Q: The target is the ferredoxin component of the naphthalene 1,2-dioxygenase/salicylate 5-hydroxylase systems.

Target sequence: MATWTPVAQVGDISPDTGTLRVALEGEAVCLYDLQGEICATQDRCPHGNASLADGYMEDGTIECPLHQGVFDIRSGKPQCPPVTTDLRRYAVRVEAGTIYLSPEAA

Starting nanobody, numbered sequentially along the chain: EVQLLESGGGEVQPGGSLRLSCAASGFTFSDYDMHWYRQAPGKQREWVSTISFLGFTSYAESVKGRFTISRDNAKNTLYLQMSSLRAEDTAVYYCARDDFSSPDWKVWGQGTLVTVKP

This is the structural model for those sequences.
């Protein structure tokens, strides 16, 4: 059964980075504000001990701050070496400015 | 050096209450999500509850309605108020902070034992 967990307000996402680290069931999740569309992926870079929320967002992609791996945020797909593993994505719902996540895959 | 020191564990009768505390030092406590986990004898460690740095709380289904997580950022302290305790709540309870530079992505306390007597 899908459960929707409130994790943040839309206004909590940094306007400078476009990202916010939150937690779902003890696991770190990265939120992204893509021009009003809120997306969510795992926060851990698959190829290193790095938080994607600390990375660099540009043109719908997120760059890992440690190994410069780049992922498409909407699809979770890696865009170039050295990363080859897709990011886990989370279902997102926004209601009255509150962001909800579900552990079900997006 | 990051330190997490749990306290408040002990023996309690079924239906009883306990309040666990976790004293934190060595980091800016208010910037971090904080978690409670527990490990019963012979079982894997399991997530119990989280309070985000933004104040959002969440709970494992097995403890909803009976446990309340809270934090006092001025005292660098995390709490778990446990009520309506049951035998299956017997476990070592661990305070945890996220640590994205470590292999297991958590910094753990040493744990505090809660025993619910039959």
């Amino acid at each position: 059964m899908a459960t929707w967990t409130p994790v943040a307000q839309v206004g909590d996402i940094s306007p400078d980075t476009g990202t916010l680290r939150v937690a779902l069931e003890g696991e770190a999740v990265c939120l992204y504000d893509l021009q009003g569309e809120i997306c969510a992926t795992q926060d851990r870079c698959p190829h290193g001990n790095a938080s994607l929320a600390d990375g660099y967002m540009e043109d719908g992609t997120i760059e890992c701050p440690l190994h410069q791996g780049v992922f498409d945020i909407r699809s979770g797909k890696p865009q170039c070496p050295p990363v080859t593993t897709d990011l886990r994505r989370y279902a997102v719902r926004v209601e009255a400015g509150t962001i909800y996540l579900s552990p079900e895959a997006a | 050096e990051v330190q997490l020191l749990e306290s408040g564990g002990g023996e309690v009768q079924p239906g009883g209450s306990l309040r666990l505390s976790c004293a934190a030092s060595g980091f800016t406590f208010s910037d971090y999500d904080m978690h409670w986990y527990r490990q019963a004898p012979g079982k894997q460690r399991e997530w119990v509850s989280t309070i985000s740095f933004l104040g959002f709380t969440s709970y494992a289904e097995s403890v909803k309605g009976r446990f309340t997580i809270s934090r006092d950022n001025a005292k660098n302290t995390l709490y778990l108020q446990m009520s309506s305790l049951r035998a299956e709540d017997t476990a070592v309870y661990y305070c945890a902070r996220d640590d994205f530079s470590s292999p297991d992505w958590k910094v753990w306390g040493q744990g505090t034992l809660v025993t619910v007597k039959p």

A: The structures and outcomes discussed here are computed predictions, plausible but not confirmed by measurement.

Q: What does F100L, in the binder's CDR3, do?

A: It leaves predicted binding about the same. Phe100 lies against the target's Arg21, Ala28 and Ser51, while the smaller leucine keeps only Ser51. The ring's extra reach seems to add little here. The starting design remains the baseline, the best design so far, on which each mutant is built.

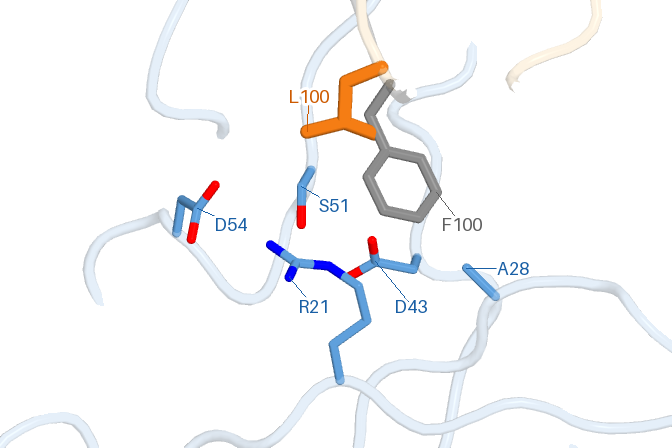
F100L near target Arg21, Ala28, Ser51 and Asp54, with the old side chain gray, the new one orange and target residues blue. Throughout, dashed lines are the polar contacts of just the one model drawn; the description keeps to bonds found in a majority of the models.

Q: What if F100L comes with F53K in CDR2 and P103Q in CDR3?

A: That mutant is predicted to improve binding. Pro103 only grazes the target's Arg44 and Asn49, whereas Gln103 forms a backbone hydrogen bond with Arg44. Lys53 gives up the phenylalanine's faint contact with target Leu20 and Arg21, Leu100 again keeps just Ser51, and the binder's Trp105 loses target Asp43.

Removing proline may free the loop to make the new bond, but no single swap can take the credit. All three enter the baseline.

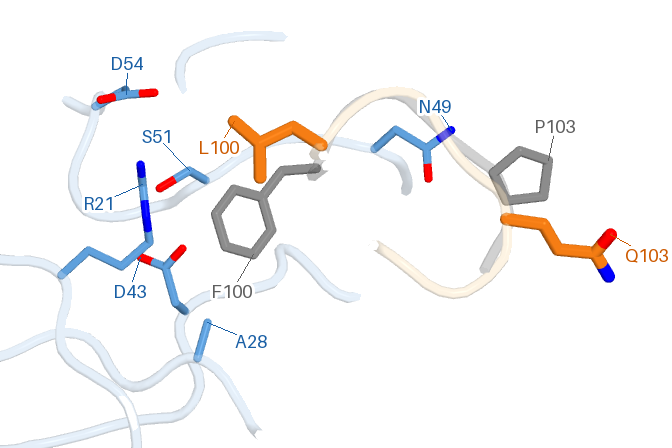
F100L and P103Q, with target residues including Arg21, Asp43, Asn49 and Ser51.

Q: How does S102I in CDR3 fare?

A: It is expected to reduce affinity sharply. Ser102 only brushes the target's Arg44 and Asn49, yet with isoleucine the binder has no reliable placement. Such light contacts don't explain the loss. Perhaps the loop's shape depends on a small polar residue here.

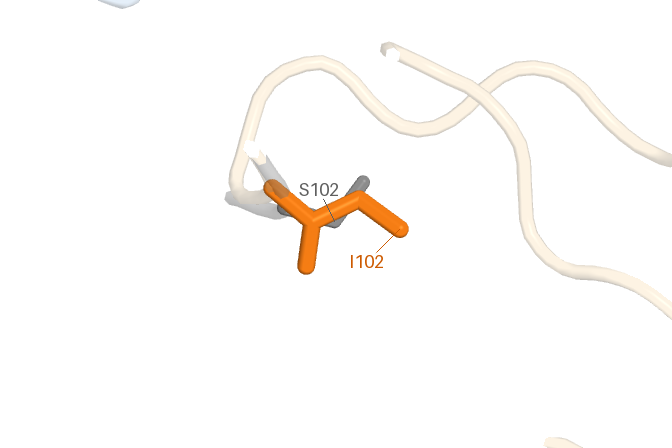
S102I, with no target residue near enough to be drawn.

Q: And H35D in CDR1, T50H in CDR2 and W105E in CDR3?

A: Together they make a far poorer predicted binder, with no dependable bound structure. In the baseline, His35 rests on the target's Gly26, and Thr50 skims Ala23 and Gly26. Trp105 lies against target Arg44, Asn49 and Ala50 and hydrogen bonds to Asn49.

Glutamate cannot supply the indole's broad surface, and the new negative charges may be unwelcome near the target's Glu25, Glu27 and Asp43. The separate effects are unknown.

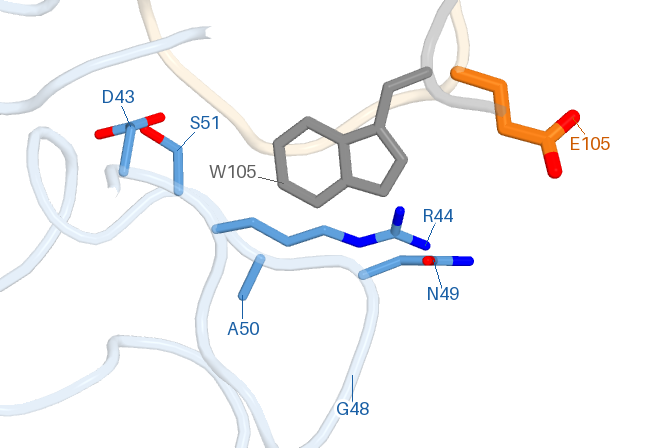
W105E overlaid on the baseline pose, with target Asp43, Arg44, Asn49 and Ala50.

Q: What about T50L with the CDR3 swaps W105Q and K106Y?

A: This combination is predicted to impair binding severely, and no convincing complex emerges. Glutamine can hydrogen bond but lacks the ring that covers the target's Arg44, Asn49 and Ala50. Lys106 bonds to the backbone of target Gly26, which a rigid tyrosine may be unable to do, and Leu50 adds bulk near the same glycine. Any of these could contribute.

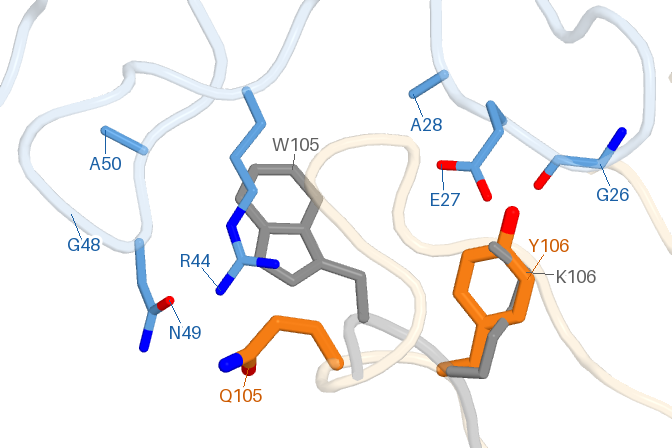
W105Q and K106Y overlaid on the baseline pose, with target Gly26, Ala28, Arg44 and Asn49.

Q: What happens with S58Y in CDR2, plus L100F and W105Y?

A: Expected affinity falls steeply, and the binder's position becomes uncertain. Ser58, which lightly touches the target's Thr5, becomes much larger. Leu100, against target Ser51, returns to a phenylalanine that does about equally well in the starting design. Suspicion therefore leans toward Tyr58 or toward Tyr105, whose smaller ring may not cover the target loops as tryptophan does.

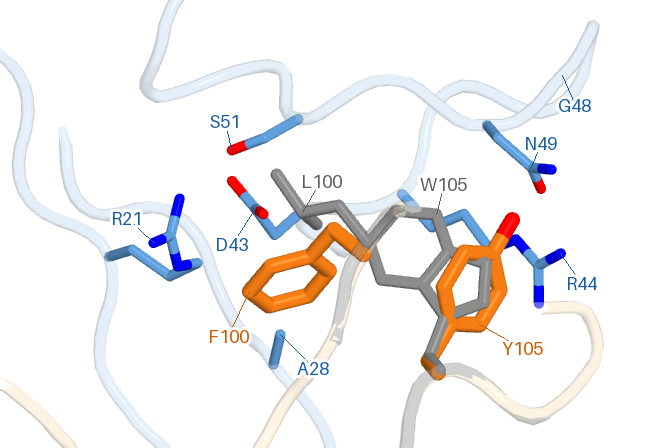
W105Y and L100F overlaid on the baseline pose, with target Arg21, Arg44, Asn49 and Ser51.

Q: And F56D in CDR2, with W105Y and K106Y?

A: The mutant is a much poorer predicted binder and cannot be placed with confidence. Phe56 normally covers the target's Pro6, Val7 and Ala8, a nonpolar stretch of strand ill suited to a charged aspartate. The other swaps replace the binder's hydrogen-bonding partners for target Asn49 and Gly26, so several parts of the interface change at once.

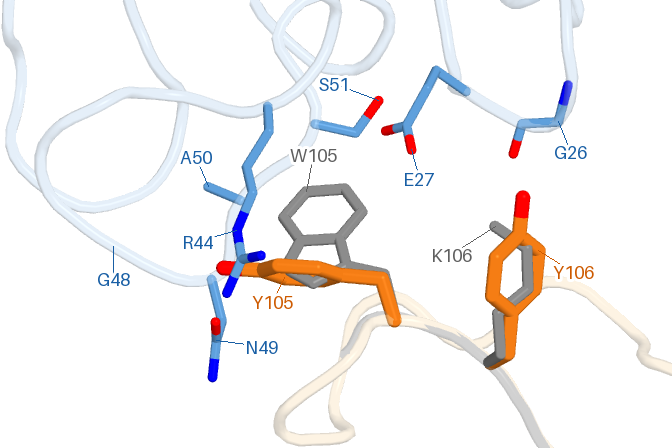
W105Y and K106Y overlaid on the baseline pose, with target Gly26, Arg44, Asn49 and Ala50.

Q: What do L54T and S58G in CDR2 do alongside S102P?

A: They are expected to reduce affinity greatly, leaving no trustworthy pose. Leu54 leans on the target's Asp12, which the shorter threonine may not reach. The two serines make only glancing contacts, Ser58 with target Thr5 and Ser102 with Arg44 and Asn49. However, glycine loosens a backbone and proline restricts it, so altered loop shapes are another possible cause.

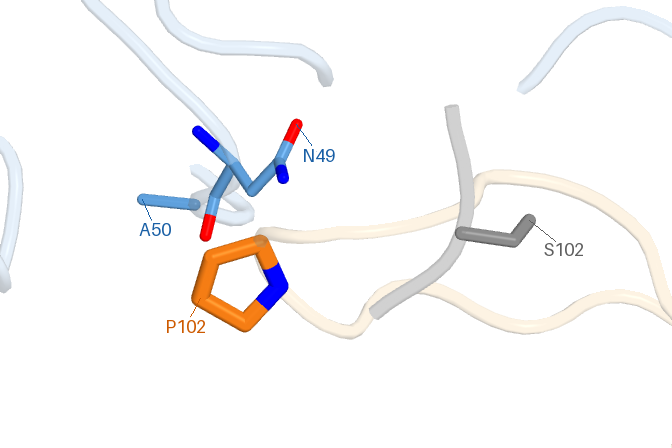
S102P overlaid on the baseline pose, beside target Asn49 and Ala50.

Q: How about D33T in CDR1, with L100F and K106N?

A: Predicted binding is badly impaired, with no clear docking arrangement. Asp33 makes only marginal contact with the target's Val22 and Ala23, and Leu100 meets Ser51. Asparagine is shorter than lysine and uncharged, so position 106 may lose its bond to the backbone of target Gly26. That is an inference, since the swap is not isolated.

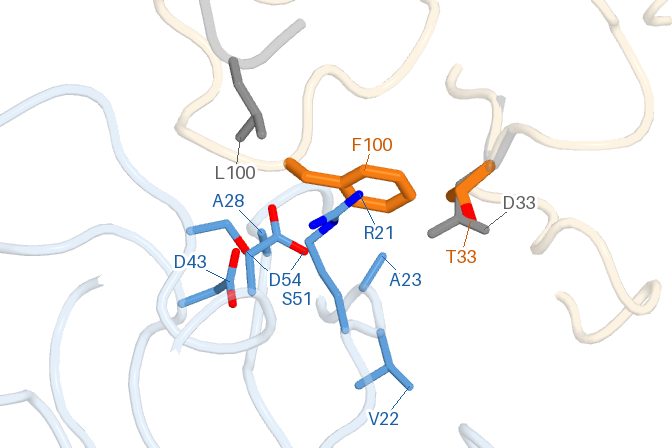
L100F and D33T overlaid on the baseline pose, with target Arg21, Val22, Ala23 and Ser51.

Q: What does T57I in CDR2 do?

A: It is predicted to improve binding greatly, and it joins the baseline. Neither threonine nor isoleucine holds a steady contact with the target, and the differences appear in CDR3. Ser102 gains a backbone hydrogen bond with target Asn49, and Trp105 adds Ala28 and regains Asp43. Leu100 leaves target Ser51, and in this baseline it lies against Arg21 and makes a backbone hydrogen bond with Asn49.

Isoleucine keeps threonine's branched shape but is nonpolar. It might subtly change how the binder sits, though the contacts don't reveal how the effect reaches CDR3.

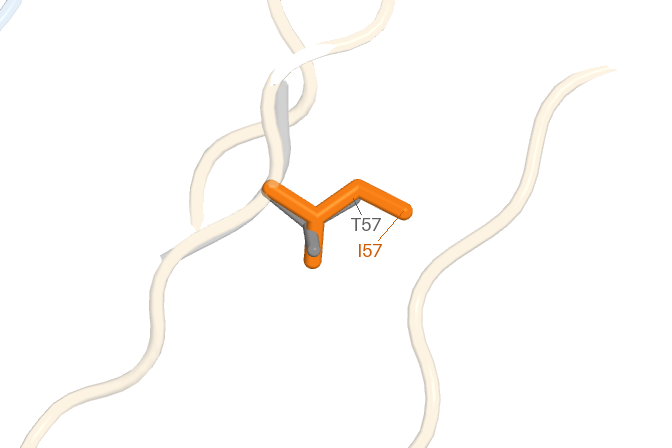
T57I, with no target residue near enough to be drawn.

Q: What about F56L, with S102L and D104T in CDR3?

A: That is a far poorer predicted binder than the new baseline, and its placement is unresolved. Leu56 offers less surface than phenylalanine for the target's Pro6, Val7 and Ala8. Leu102 replaces the serine now bonded through the backbone to target Asn49, and Thr104 removes a negative charge at the edge of target Arg44. Both strand packing and CDR3 shape may suffer.

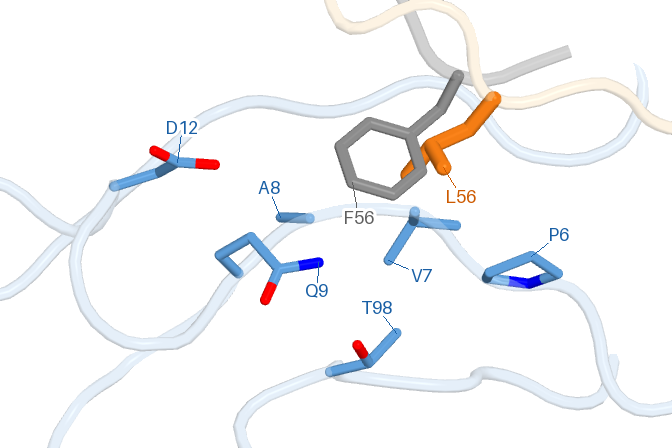
F56L, with target residues including Pro6, Val7, Ala8 and Asp12.

Q: And L100S alone?

A: It is expected to reduce affinity. Leucine's contact with the target's Arg21 and its backbone bond with Asn49 give way to faint contacts with Asn49, Ala50 and Ser51. The binder's Trp105 also loses target Ala28, Asp43 and Ser51. A sizeable nonpolar residue at 100 probably fits along the arginine's hydrocarbon stem and helps seat the tryptophan.

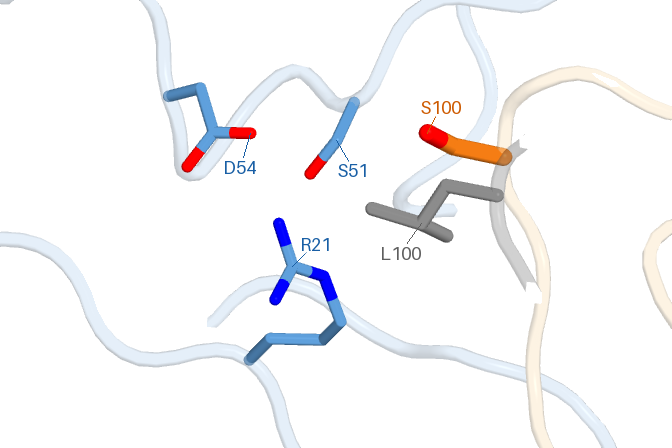
L100S beside target Arg21, Ser51 and Asp54.

Q: What comes of combining H35F, F56L and S102A?

A: The combination is predicted to impair binding heavily, and no credible pose results. Phe35 puts a larger, nonpolar ring where histidine meets the target's Gly26, while Leu56 removes the ring over Pro6, Val7 and Ala8. Ala102 stays small but drops the hydroxyl from the residue whose backbone bonds with target Asn49. The blame cannot be divided among them.

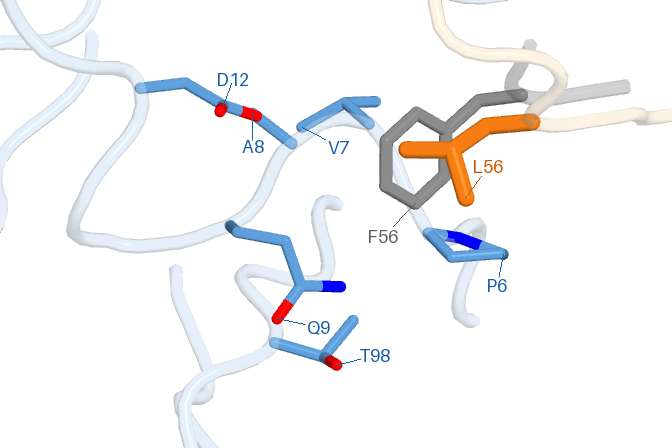
F56L, shown with target Pro6, Val7, Ala8, Gln9 and Thr98.

Q: How does L100N compare?

A: It is a poorer predicted binder. Asn100 makes a new hydrogen bond to the target's Asp54, in place of leucine's contacts with Arg21 and Asn49. Meanwhile Ser102 loses its backbone bond with target Asn49, and Trp105 loses Ala28 and Asp43. As with serine, a polar residue here seems to unsettle the rest of CDR3, and the added bond does not compensate.

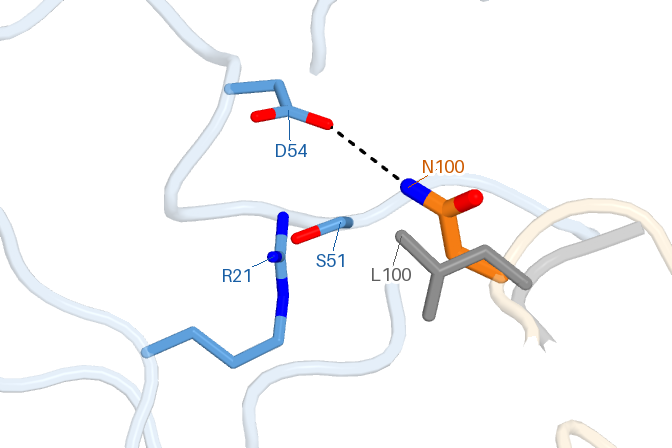
L100N beside target Arg21, Ser51 and Asp54.

Q: What does F56M do?

A: This swap is predicted to impair binding. Methionine still reaches the target's Val7 and Ala8 but loses Pro6. Aromatic rings often stack well against proline, so this patch appears to reward phenylalanine's flat face as well as its nonpolar character.

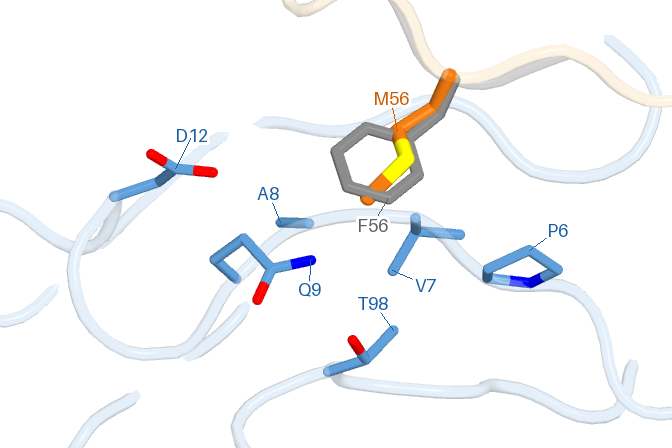
F56M, with target residues including Pro6, Val7 and Ala8.

Q: And D104G?

A: A large drop in affinity is expected. Asp104 only just meets the target's Arg44, and glycine has no lasting target contact. Its neighbours lose more: Gln103 gives up the backbone bond with target Arg44, and Trp105 parts from Ala28 and Asp43. Glycine's flexibility may loosen the loop, and losing a negative charge near the arginine may also matter. The baseline is unchanged.

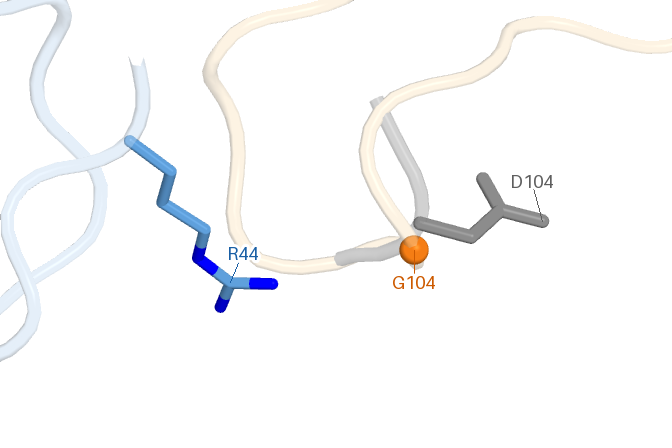
D104G beside target Arg44.

Q: Which design is best overall?

A: The one carrying F53K, T57I, F100L and P103Q. It is a far better predicted binder than the start, and its interface is modelled with confidence.

Its sequence: EVQLLESGGGEVQPGGSLRLSCAASGFTFSDYDMHWYRQAPGKQREWVSTISKLGFISYAESVKGRFTISRDNAKNTLYLQMSSLRAEDTAVYYCARDDLSSQDWKVWGQGTLVTVKP

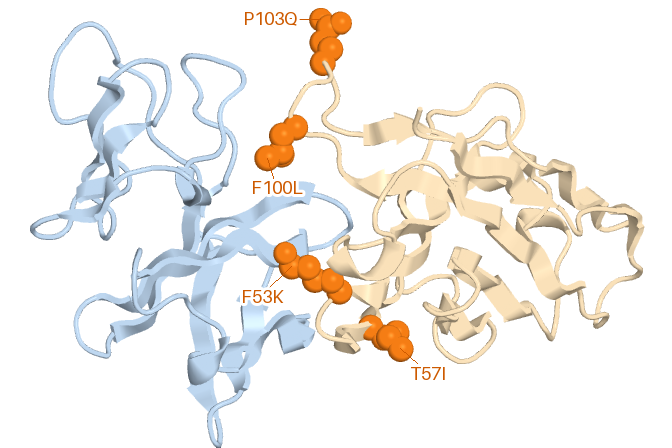
The whole final complex, with the target pale blue, the binder pale orange and side chains that differ from the start as orange spheres.

Q: What does this target want from a binder?

A: The predictions favor two aromatic anchors. Phe56 covers the target's Pro6, Val7 and Ala8. Trp105 spans target Ala28, Asp43, Arg44, Asn49, Ala50 and Ser51, although it is only ever replaced alongside other swaps.

Around the tryptophan, they favor a CDR3 that makes backbone hydrogen bonds with target Asn49 and Arg44, with a sizeable nonpolar residue at 100, serine at 102, glutamine at 103 and aspartate at 104. Isoleucine is preferred to threonine at 57, despite having no steady target contact. The binder's His35, Tyr37, Trp47 and Lys106 gather around target Gly26, with Tyr37 and Lys106 bonding to its backbone, and Leu54 meets target Asp12. Their individual contributions are untested.

The predictions argue against small polar residues at 100, isoleucine at 102, glycine at 104 and methionine at 56, and against combinations that replace Phe56, Trp105 or Lys106. They also suggest caution with lightly contacting CDR3 residues, which may hold the main contacts in place.